The target is a DUF6086 family protein from Streptomyces albus.

Target sequence: MGAIEEDECERDATDFPAFVETLLKQHRSSQHAVLRTLLEGFTGSAVVLLQRAGLERRAVEAASTEWPFWETRATRLSASMTR

Starting minibinder sequence: SSAEQEALIAELSKEIEKLSDKKGDDDPEVQKYKDFHKQQKANFDAFPGAVDSLVANMDKKKAKDIKADAKKMYLDNQINFSEFLLKHIKKAIN

Structure prediction before any mutation:
């Protein structure tokens, strides 16, 4: 019956897009000004890496209506890096 | 730098304990900073493995470039985290 495909790595779904989703959830749920400020920096860095890896689309879906906020931050951070 | 990061993390741990000694470990403000520090440490601890998974199937040159950027971002964000949090904890102590 379809349960045998479960070894297809449900536990191995911890990957970079999943890590970014964790950061997005922490930011979304946090009422801590200090924590939100720090998360915005770190999450922005993570989004830059997603964009460079060509994996942006999964983060777009996870962030939903918040994606323009994160895209703007990632673009500014990427422009300030000398690459 | 790595040395600057290590010094800031050590100072942060010391200042959190100092706040705990002054206010009591059950004080809501002490618990707030401990929980915040613990959450962010978990995020930073998970980051290198997540980066490894990101680059696992990439061209070696691209993977090297992304890992170099990730390392710099990791250090810069840990330094910023520690400096910002230290500022707020020291204000809370005084």

All structures and effects on binding described here were computed from a model of the interface, not measured.

The first trial swapped binder Lys32 to His and Phe81 to Leu. Lys32 had grazed the target's His32, and Phe81 had rested on its Leu38. Predicted binding was reduced. The new histidine met the target's His32 more fully and the leucine still reached Leu38, so the contacts left the loss unexplained. The starting design remained the best design so far, and so the basis for the next trial.

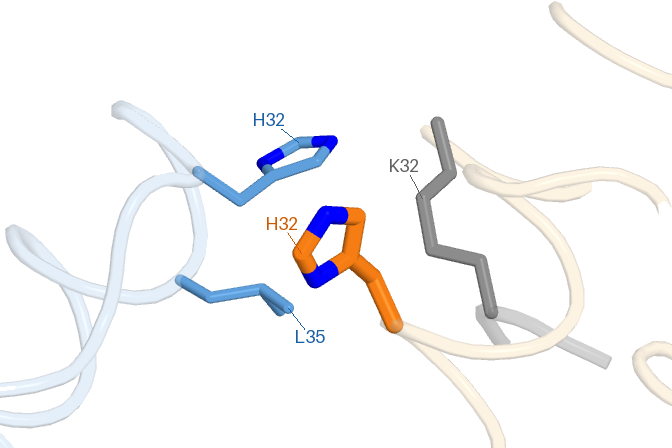
Binder Lys32 to His near target His32 and Leu35, with the old side chain gray, the new one orange and target residues blue. In every panel, a dashed line is a polar contact in that particular model; a bond that most other predictions lack is treated as absent in the text.

Trial 2 combined Lys32 to Pro, Leu54 to Tyr, Lys62 to Met and Asn80 to His. On the target, Leu54 had touched Phe16, Leu49 and Ala53, Lys62 had hydrogen-bonded to the Arg52 backbone, and Lys32 and Asn80 had brushed His32 and Leu38, respectively. The swaps were predicted to impair binding severely and were dropped. The binder had no reliable placement, perhaps because proline disrupted its second helix or tyrosine crowded the interface.

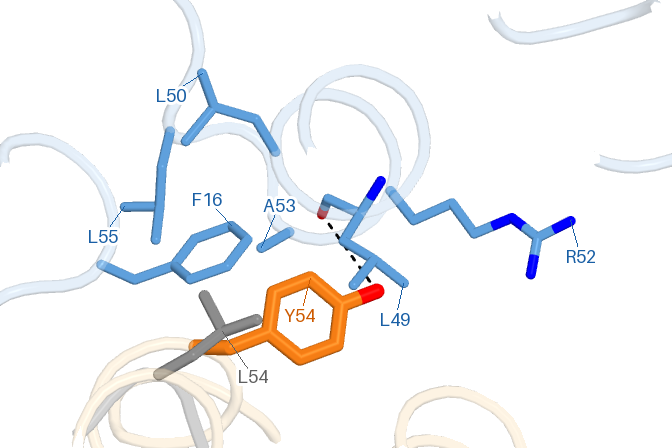
Leu54 to Tyr beside target Phe16, Leu49 and Ala53.

Next came His37 to Tyr, at a position without lasting target contact, and Ala50 to His, which faced the target's Phe16 and Phe19. Predicted binding fell sharply. His50 kept both aromatic partners, but binder Ala46 lost Phe19, while Asp69 and Met73 lost Met81. The pair may have shifted the binder, and neither swap could be blamed alone.

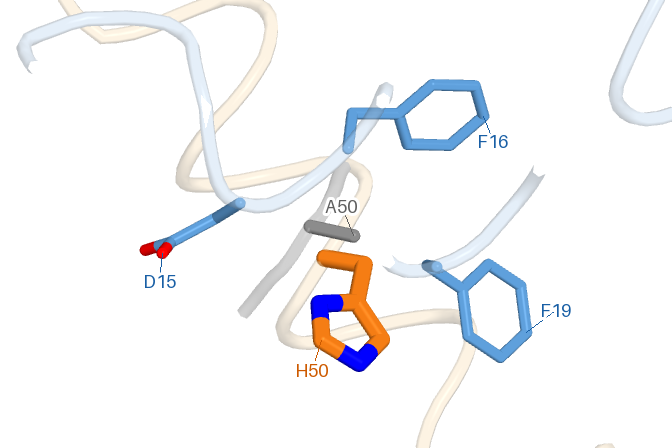
Ala50 to His beside target Asp15, Phe16 and Phe19.

Trial 4 changed Asp65 to Ser and Asp69 to Glu. These aspartates had formed salt bridges with the target's Arg83 and Arg52, respectively, and Asp69 also touched Met81. The pair was predicted to impair binding. Glu69 preserved its contacts but Ser65 held none, making the lost charge pair a plausible cause.

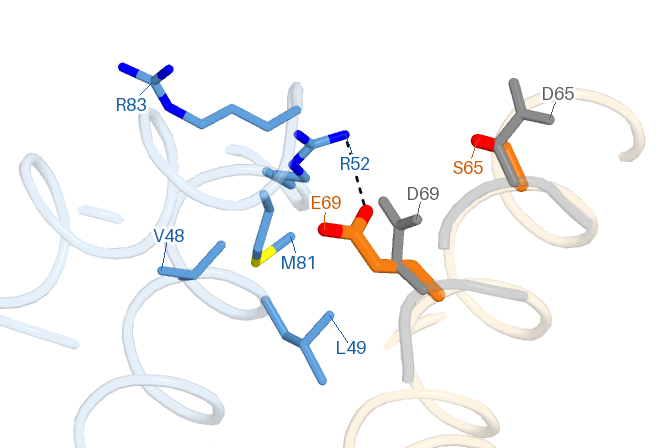
Asp69 to Glu and Asp65 to Ser near target Arg52, Met81 and Arg83.

Phe47 to Leu and Asn77 to Glu followed. Phe47 had nestled among the target's Phe16, Phe19, Phe42 and Leu49, while Asn77 lay against Phe42 and hydrogen-bonded to its backbone and to Ser45. Predicted binding declined. Leu47 retained only Phe19, probably being too small to span this hydrophobic patch. Glu77 kept the Ser45 bond but traded Phe42 for Gly41.

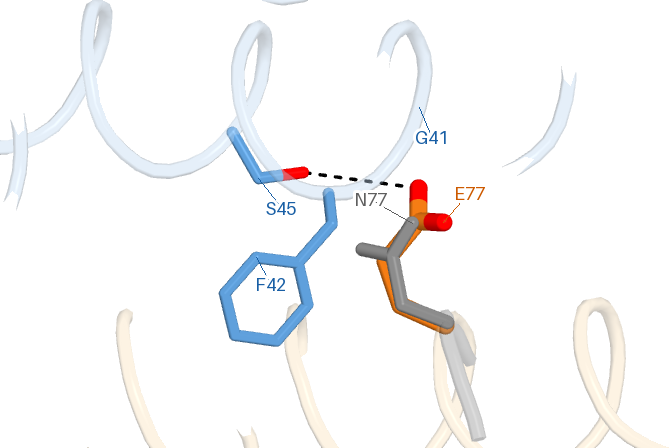
Asn77 to Glu beside target Gly41, Phe42 and Ser45.

Trial 6 swapped Phe36 to His, Leu54 to Gln, Phe81 to Asn and Phe84 to Leu. The phenylalanines had together covered the target's Val34, Leu35 and Leu38, and Leu54 had met Phe16, Leu49 and Ala53. Predicted binding was greatly reduced, and no dependable complex emerged. Replacing so much hydrophobic surface with polar groups was the likely problem.

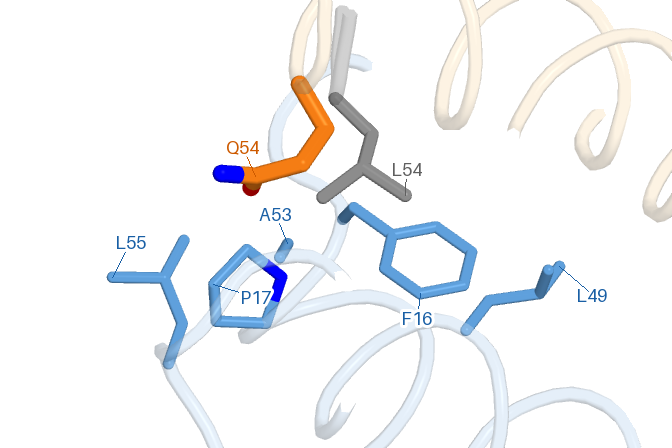
Leu54 to Gln near target Phe16, Leu49 and Ala53.

Trial 7 made the swaps Lys32 to His, Phe36 to Tyr, Asp69 to Glu and Asn77 to His. In that order, the old residues had contacted the target's His32 (faintly), Leu35 and Leu38, Arg52 and Met81, and Phe42 and Ser45. The set was predicted to impair binding heavily. Glu69 kept its salt bridge, but Tyr36 lost Leu38, position 32 lost its faint contact and His77 lacked the bond to the Phe42 backbone. Several small losses may have added up.

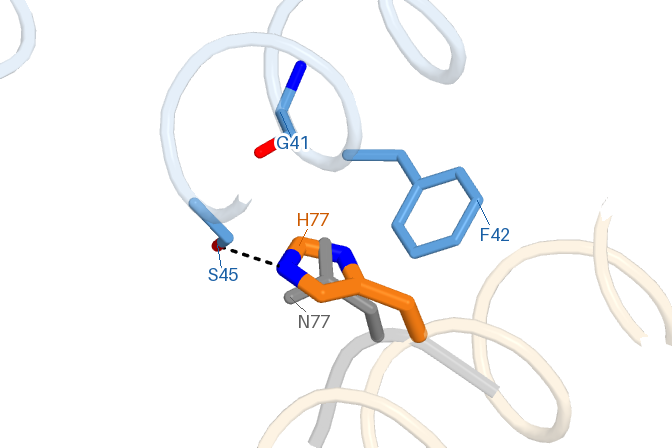
Asn77 to His beside target Gly41, Phe42 and Ser45.

Trial 8 altered the binder's third helix with Asp69 to Tyr, Ala70 to Glu, Met73 to Leu and Phe84 to Leu. Asp69 had paired with the target's Arg52, Ala70 had skimmed Leu49, Met73 had lain across Ser45, Val48, Leu49 and Met81, and Phe84 had covered Val34 and Leu38. Predicted binding dropped steeply, leaving the binder's position uncertain. Removing a salt bridge while placing a charge beside Leu49 may have contributed.

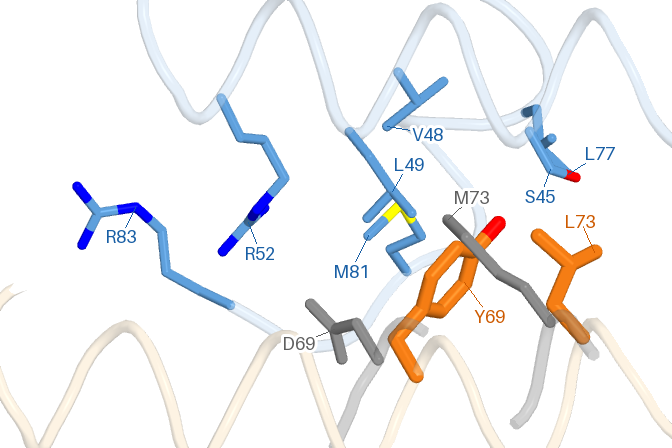
Met73 to Leu and Asp69 to Tyr near target Leu49, Arg52 and Met81.

Asn43 to Val, Ala46 to Tyr, Leu54 to Val and Met73 to Leu made up trial 9. Asn43 had touched the target's Leu23 and hydrogen-bonded to Gln26, Ala46 had faced Phe19, and Leu54 and Met73 had shared Leu49. Predicted binding was much reduced, with no trustworthy arrangement of the chains. Valine suits helices poorly, and tyrosine may have been too bulky.

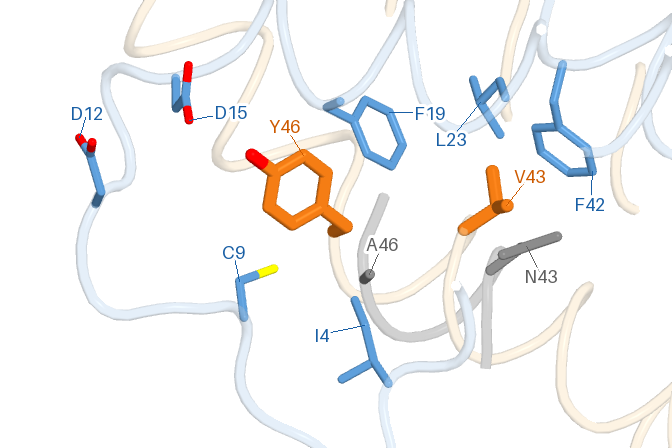
Ala46 to Tyr and Asn43 to Val near target Phe19, Leu23 and Phe42.

Trial 10 paired Gln39 to Tyr with Asn77 to Leu. Gln39 had leaned on the target's Gln26, and Asn77 had hydrogen-bonded to Ser45 and the Phe42 backbone. A large loss of binding was predicted. Tyr39 kept Gln26 and added Leu35, while Leu77 touched Gly41 and Phe42 without either hydrogen bond. Leaving Ser45 without its polar partner was a possible cost.

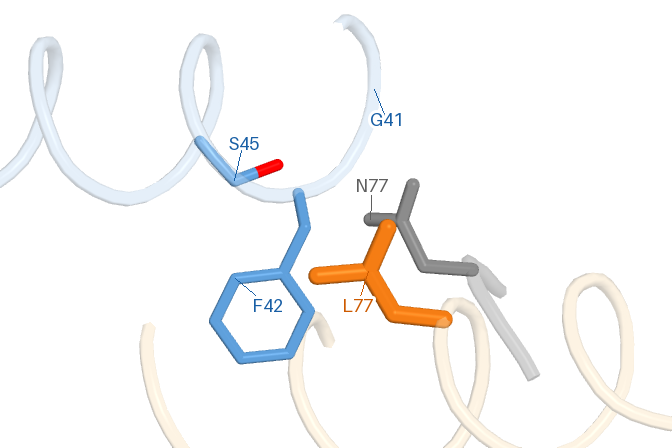
Asn77 to Leu beside target Gly41, Phe42 and Ser45.

Trial 11 introduced Gln39 to Glu, Ala50 to His, Met73 to Gln and Phe84 to Gln. The old residues had met, in order, the target's Gln26, Phe16 and Phe19, the patch around Leu49 and Met81, and Val34 and Leu38. These swaps were predicted to impair binding greatly. The binder could not be placed reliably, possibly because glutamine was too polar for the site of Met73.

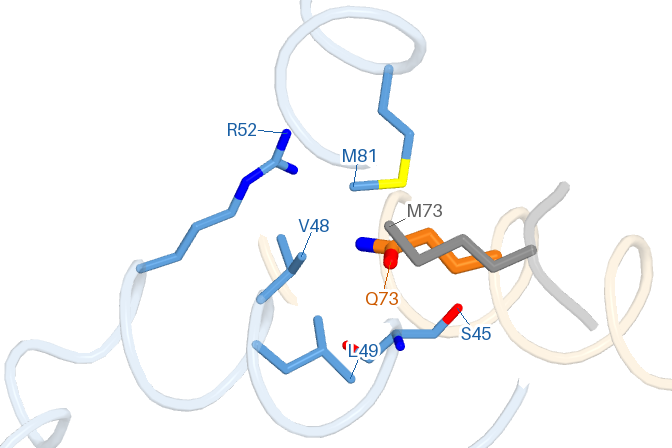
Met73 to Gln near target Ser45, Val48, Leu49 and Met81.

Phe44 to Ile and Leu54 to Ile came next. Phe44 had contacted the target's Phe42, and Leu54 its Phe16, Leu49 and Ala53. Predicted binding fell a long way, and no convincing complex formed. Both positions stayed hydrophobic, which suggested that side-chain shape mattered too.

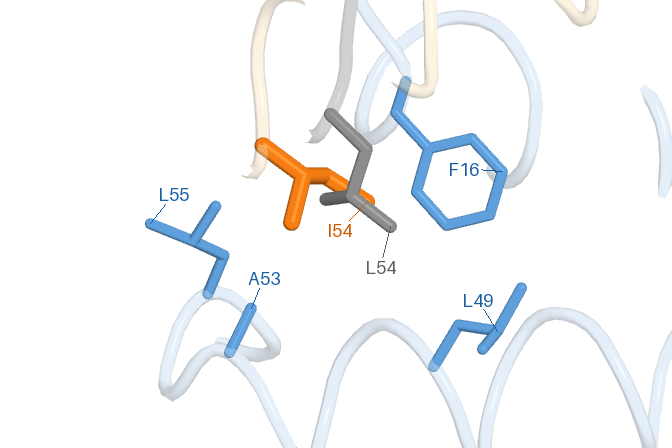
Leu54 to Ile near target Phe16, Leu49 and Ala53.

Trial 13 joined Lys32 to Met, at a glancing contact with the target's His32, and Phe47 to Leu, amid its Phe16, Phe19, Phe42 and Leu49. Predicted binding was strongly reduced, and the binder's placement became doubtful. As in trial 5, leucine probably underfilled the space left by the ring.

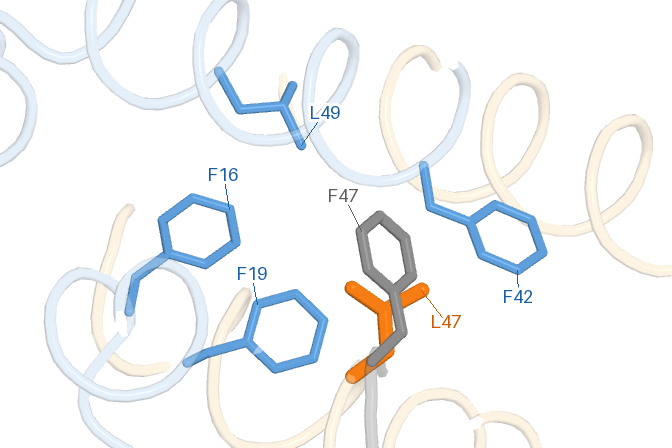
Phe47 to Leu among target Phe16, Phe19, Phe42 and Leu49.

In trial 14, Ala46 went to Val and Ala50 to Ile. Both alanines had touched the target's Phe19, and Ala50 also its Phe16. The pair was predicted to impair binding badly, with no settled binding arrangement. Side chains that branch next to the backbone may have fitted poorly on these adjacent helical turns.

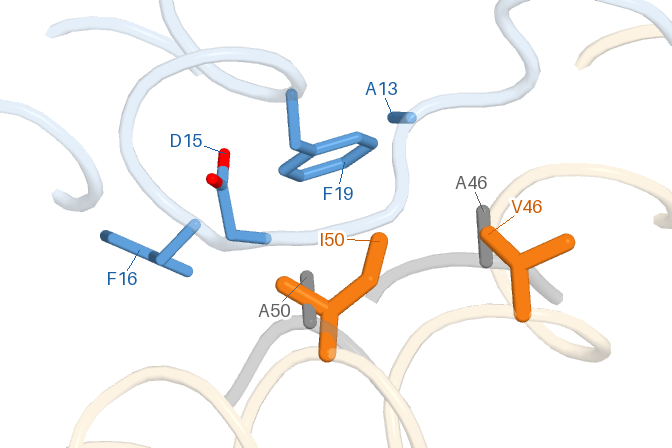
Ala50 to Ile and Ala46 to Val near target Phe16 and Phe19.

Trial 15 swapped Asn43 to Leu and Ile66 to Arg. Asn43 had contacted the target's Leu23 and Gln26, and Ile66 had lain along its Arg52. Predicted binding suffered a large drop, and the model found no credible placement. Arg66 may have been repelled by Arg52. The starting design was still the best design so far.

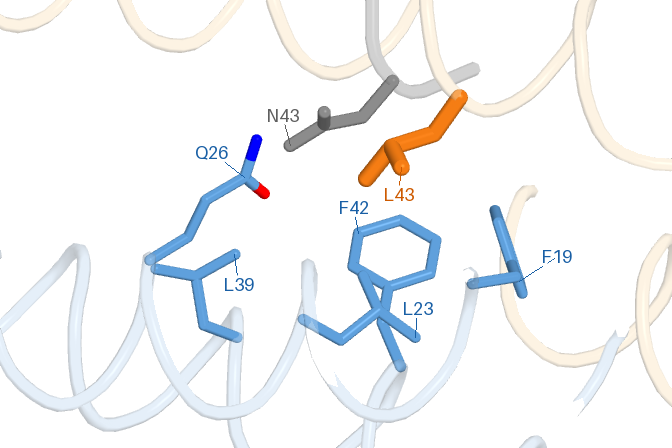
Asn43 to Leu near target Phe19, Leu23 and Gln26.

Trial 16 combined Gln39 to Lys, Ala50 to His, Ser53 to Lys and Phe84 to Gln. On the target, Gln39 had touched Gln26, Ala50 had met Phe16 and Phe19, Ser53 had hydrogen-bonded to the Phe16 backbone, and Phe84 had covered Val34 and Leu38. Predicted binding was improved, making this the best design so far. His50 kept both rings, Lys53 reached Thr14, Gln84 retained Leu38 and Lys39 had no lasting partner. Binder Phe36 and Gln40 gained the target's Leu39, and Gln40 hydrogen-bonded to Gln26, which may have helped. His50 and Gln84 had also appeared in losing trials, so their effects apparently depended on the accompanying swaps.

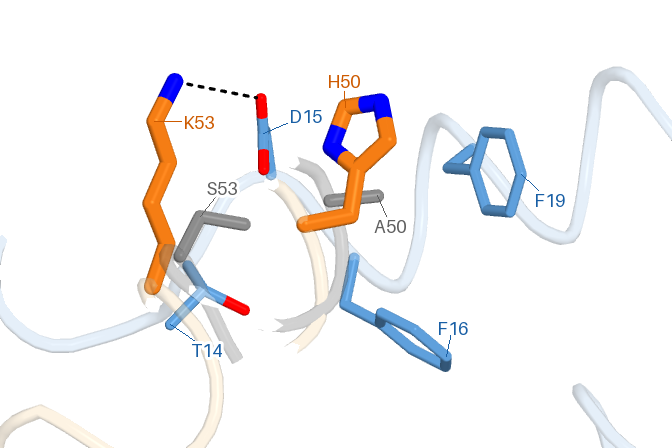
Ala50 to His and Ser53 to Lys near target Thr14, Asp15, Phe16 and Phe19.

On that new background, trial 17 changed Asp27 to Asn, in a loop without stable target contact, and Met73 to Leu, against the target's Ser45, Val48, Leu49 and Met81. Predicted binding was sharply reduced, and both swaps were discarded. Leu73 lost Val48, and binder Asn77 lost its bond to the Phe42 backbone. Branched leucine perhaps fitted less well than flexible methionine.

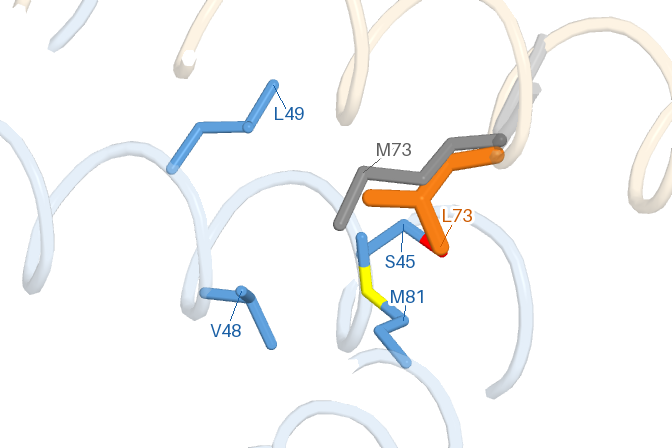
Met73 to Leu beside target Ser45, Val48, Leu49 and Met81.

Trial 18 swapped Gly24 to Ala and Asn77 to Asp. Gly24, in the first helix, had no regular target contact, while Asn77 had engaged the target's Phe42 and Ser45. The pair was predicted to improve binding greatly and joined the best design so far. Asp77 still touched Phe42 and hydrogen-bonded to Ser45, though the backbone bond was gone. Elsewhere, binder Glu29 and Tyr33 engaged the target's His32, and Tyr33 also reached Val34. Aspartate may have been a better acceptor for Ser45, and Ala24, still without target contact, may have steadied its helix. The two effects could not be separated.

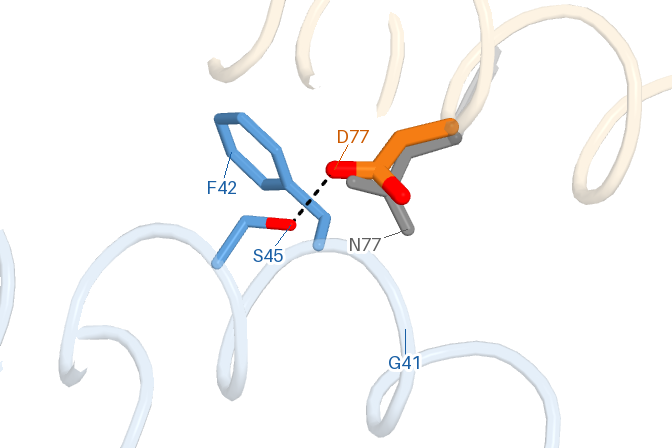
Asn77 to Asp beside target Gly41, Phe42 and Ser45.

Trial 19 made the swaps Tyr33 to Asn, Phe36 to Met, Lys39 to Phe and Asp65 to Ala. In this background, Tyr33 had covered the target's His32, Val34 and Leu35, and Phe36 its Leu35, Leu38 and Leu39. Lys39 had touched Gln26, and Asp65 had grazed Arg52. Predicted binding was far weaker. Asn33 only brushed Leu35, Met36 lost Leu38 and Ala65 had no partner, while the hydrogen bonds from Gln40 to target Gln26 and from His50 to target Asp15 disappeared. Phe39 added Leu23 and Leu39, evidently too little to compensate.

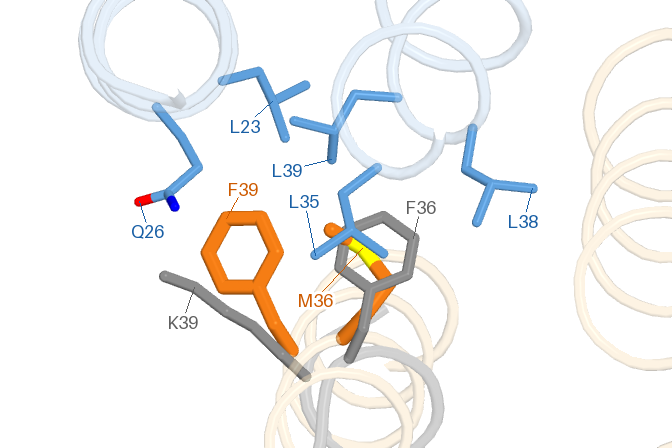
Phe36 to Met and Lys39 to Phe near target Leu23, Gln26, Leu35, Leu38 and Leu39.

The overall best came from trial 18, with a confidently modelled interface and predicted binding far above the start. It carried Gly24 to Ala, Gln39 to Lys, Ala50 to His, Ser53 to Lys, Asn77 to Asp and Phe84 to Gln.

Final sequence: SSAEQEALIAELSKEIEKLSDKKADDDPEVQKYKDFHKKQKANFDAFPGHVDKLVANMDKKKAKDIKADAKKMYLDDQINFSEQLLKHIKKAIN

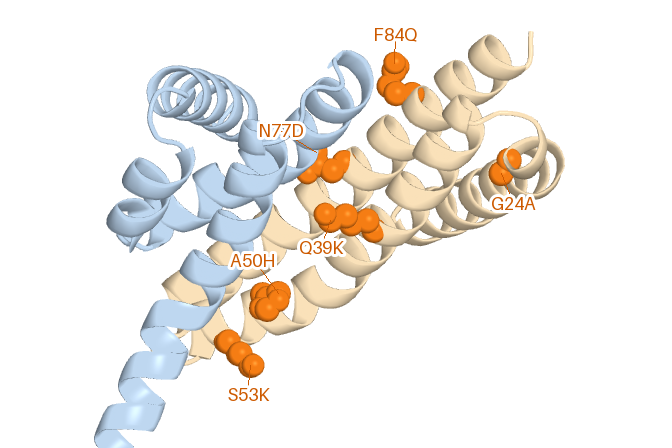
The final complex, with the target pale blue, the binder pale orange and side chains that differ from the start as orange spheres.

Because every trial changed several residues, the preferences at single positions remain inferences. The predictions favored a hydrophobic core on the binder's second and third helices: aromatic Phe44 and Phe47 against the target's Phe42, with Phe47 also spanning Phe16, Phe19 and Leu49, Leu54 against Phe16 and Ala53, and flexible Met73 against Leu49 and Met81. Binder Tyr33, Phe36 and Phe81 supplied rings to cover the target's stretch from His32 to Leu39.

Around that core, the predictions favored matched polar partners: a short hydrogen-bond acceptor at binder position 77 for the target's Ser45, an acid at 69 for Arg52, Gln40 for Gln26, and His50 and Lys53 for Asp15. They argued against shrinking the core aromatics, replacing Leu54 or Met73 even with similar hydrophobic residues, putting a larger or nonpolar side chain at 77, adding valine or isoleucine along the second helix's contact face, and setting a positive charge against the target's Arg52.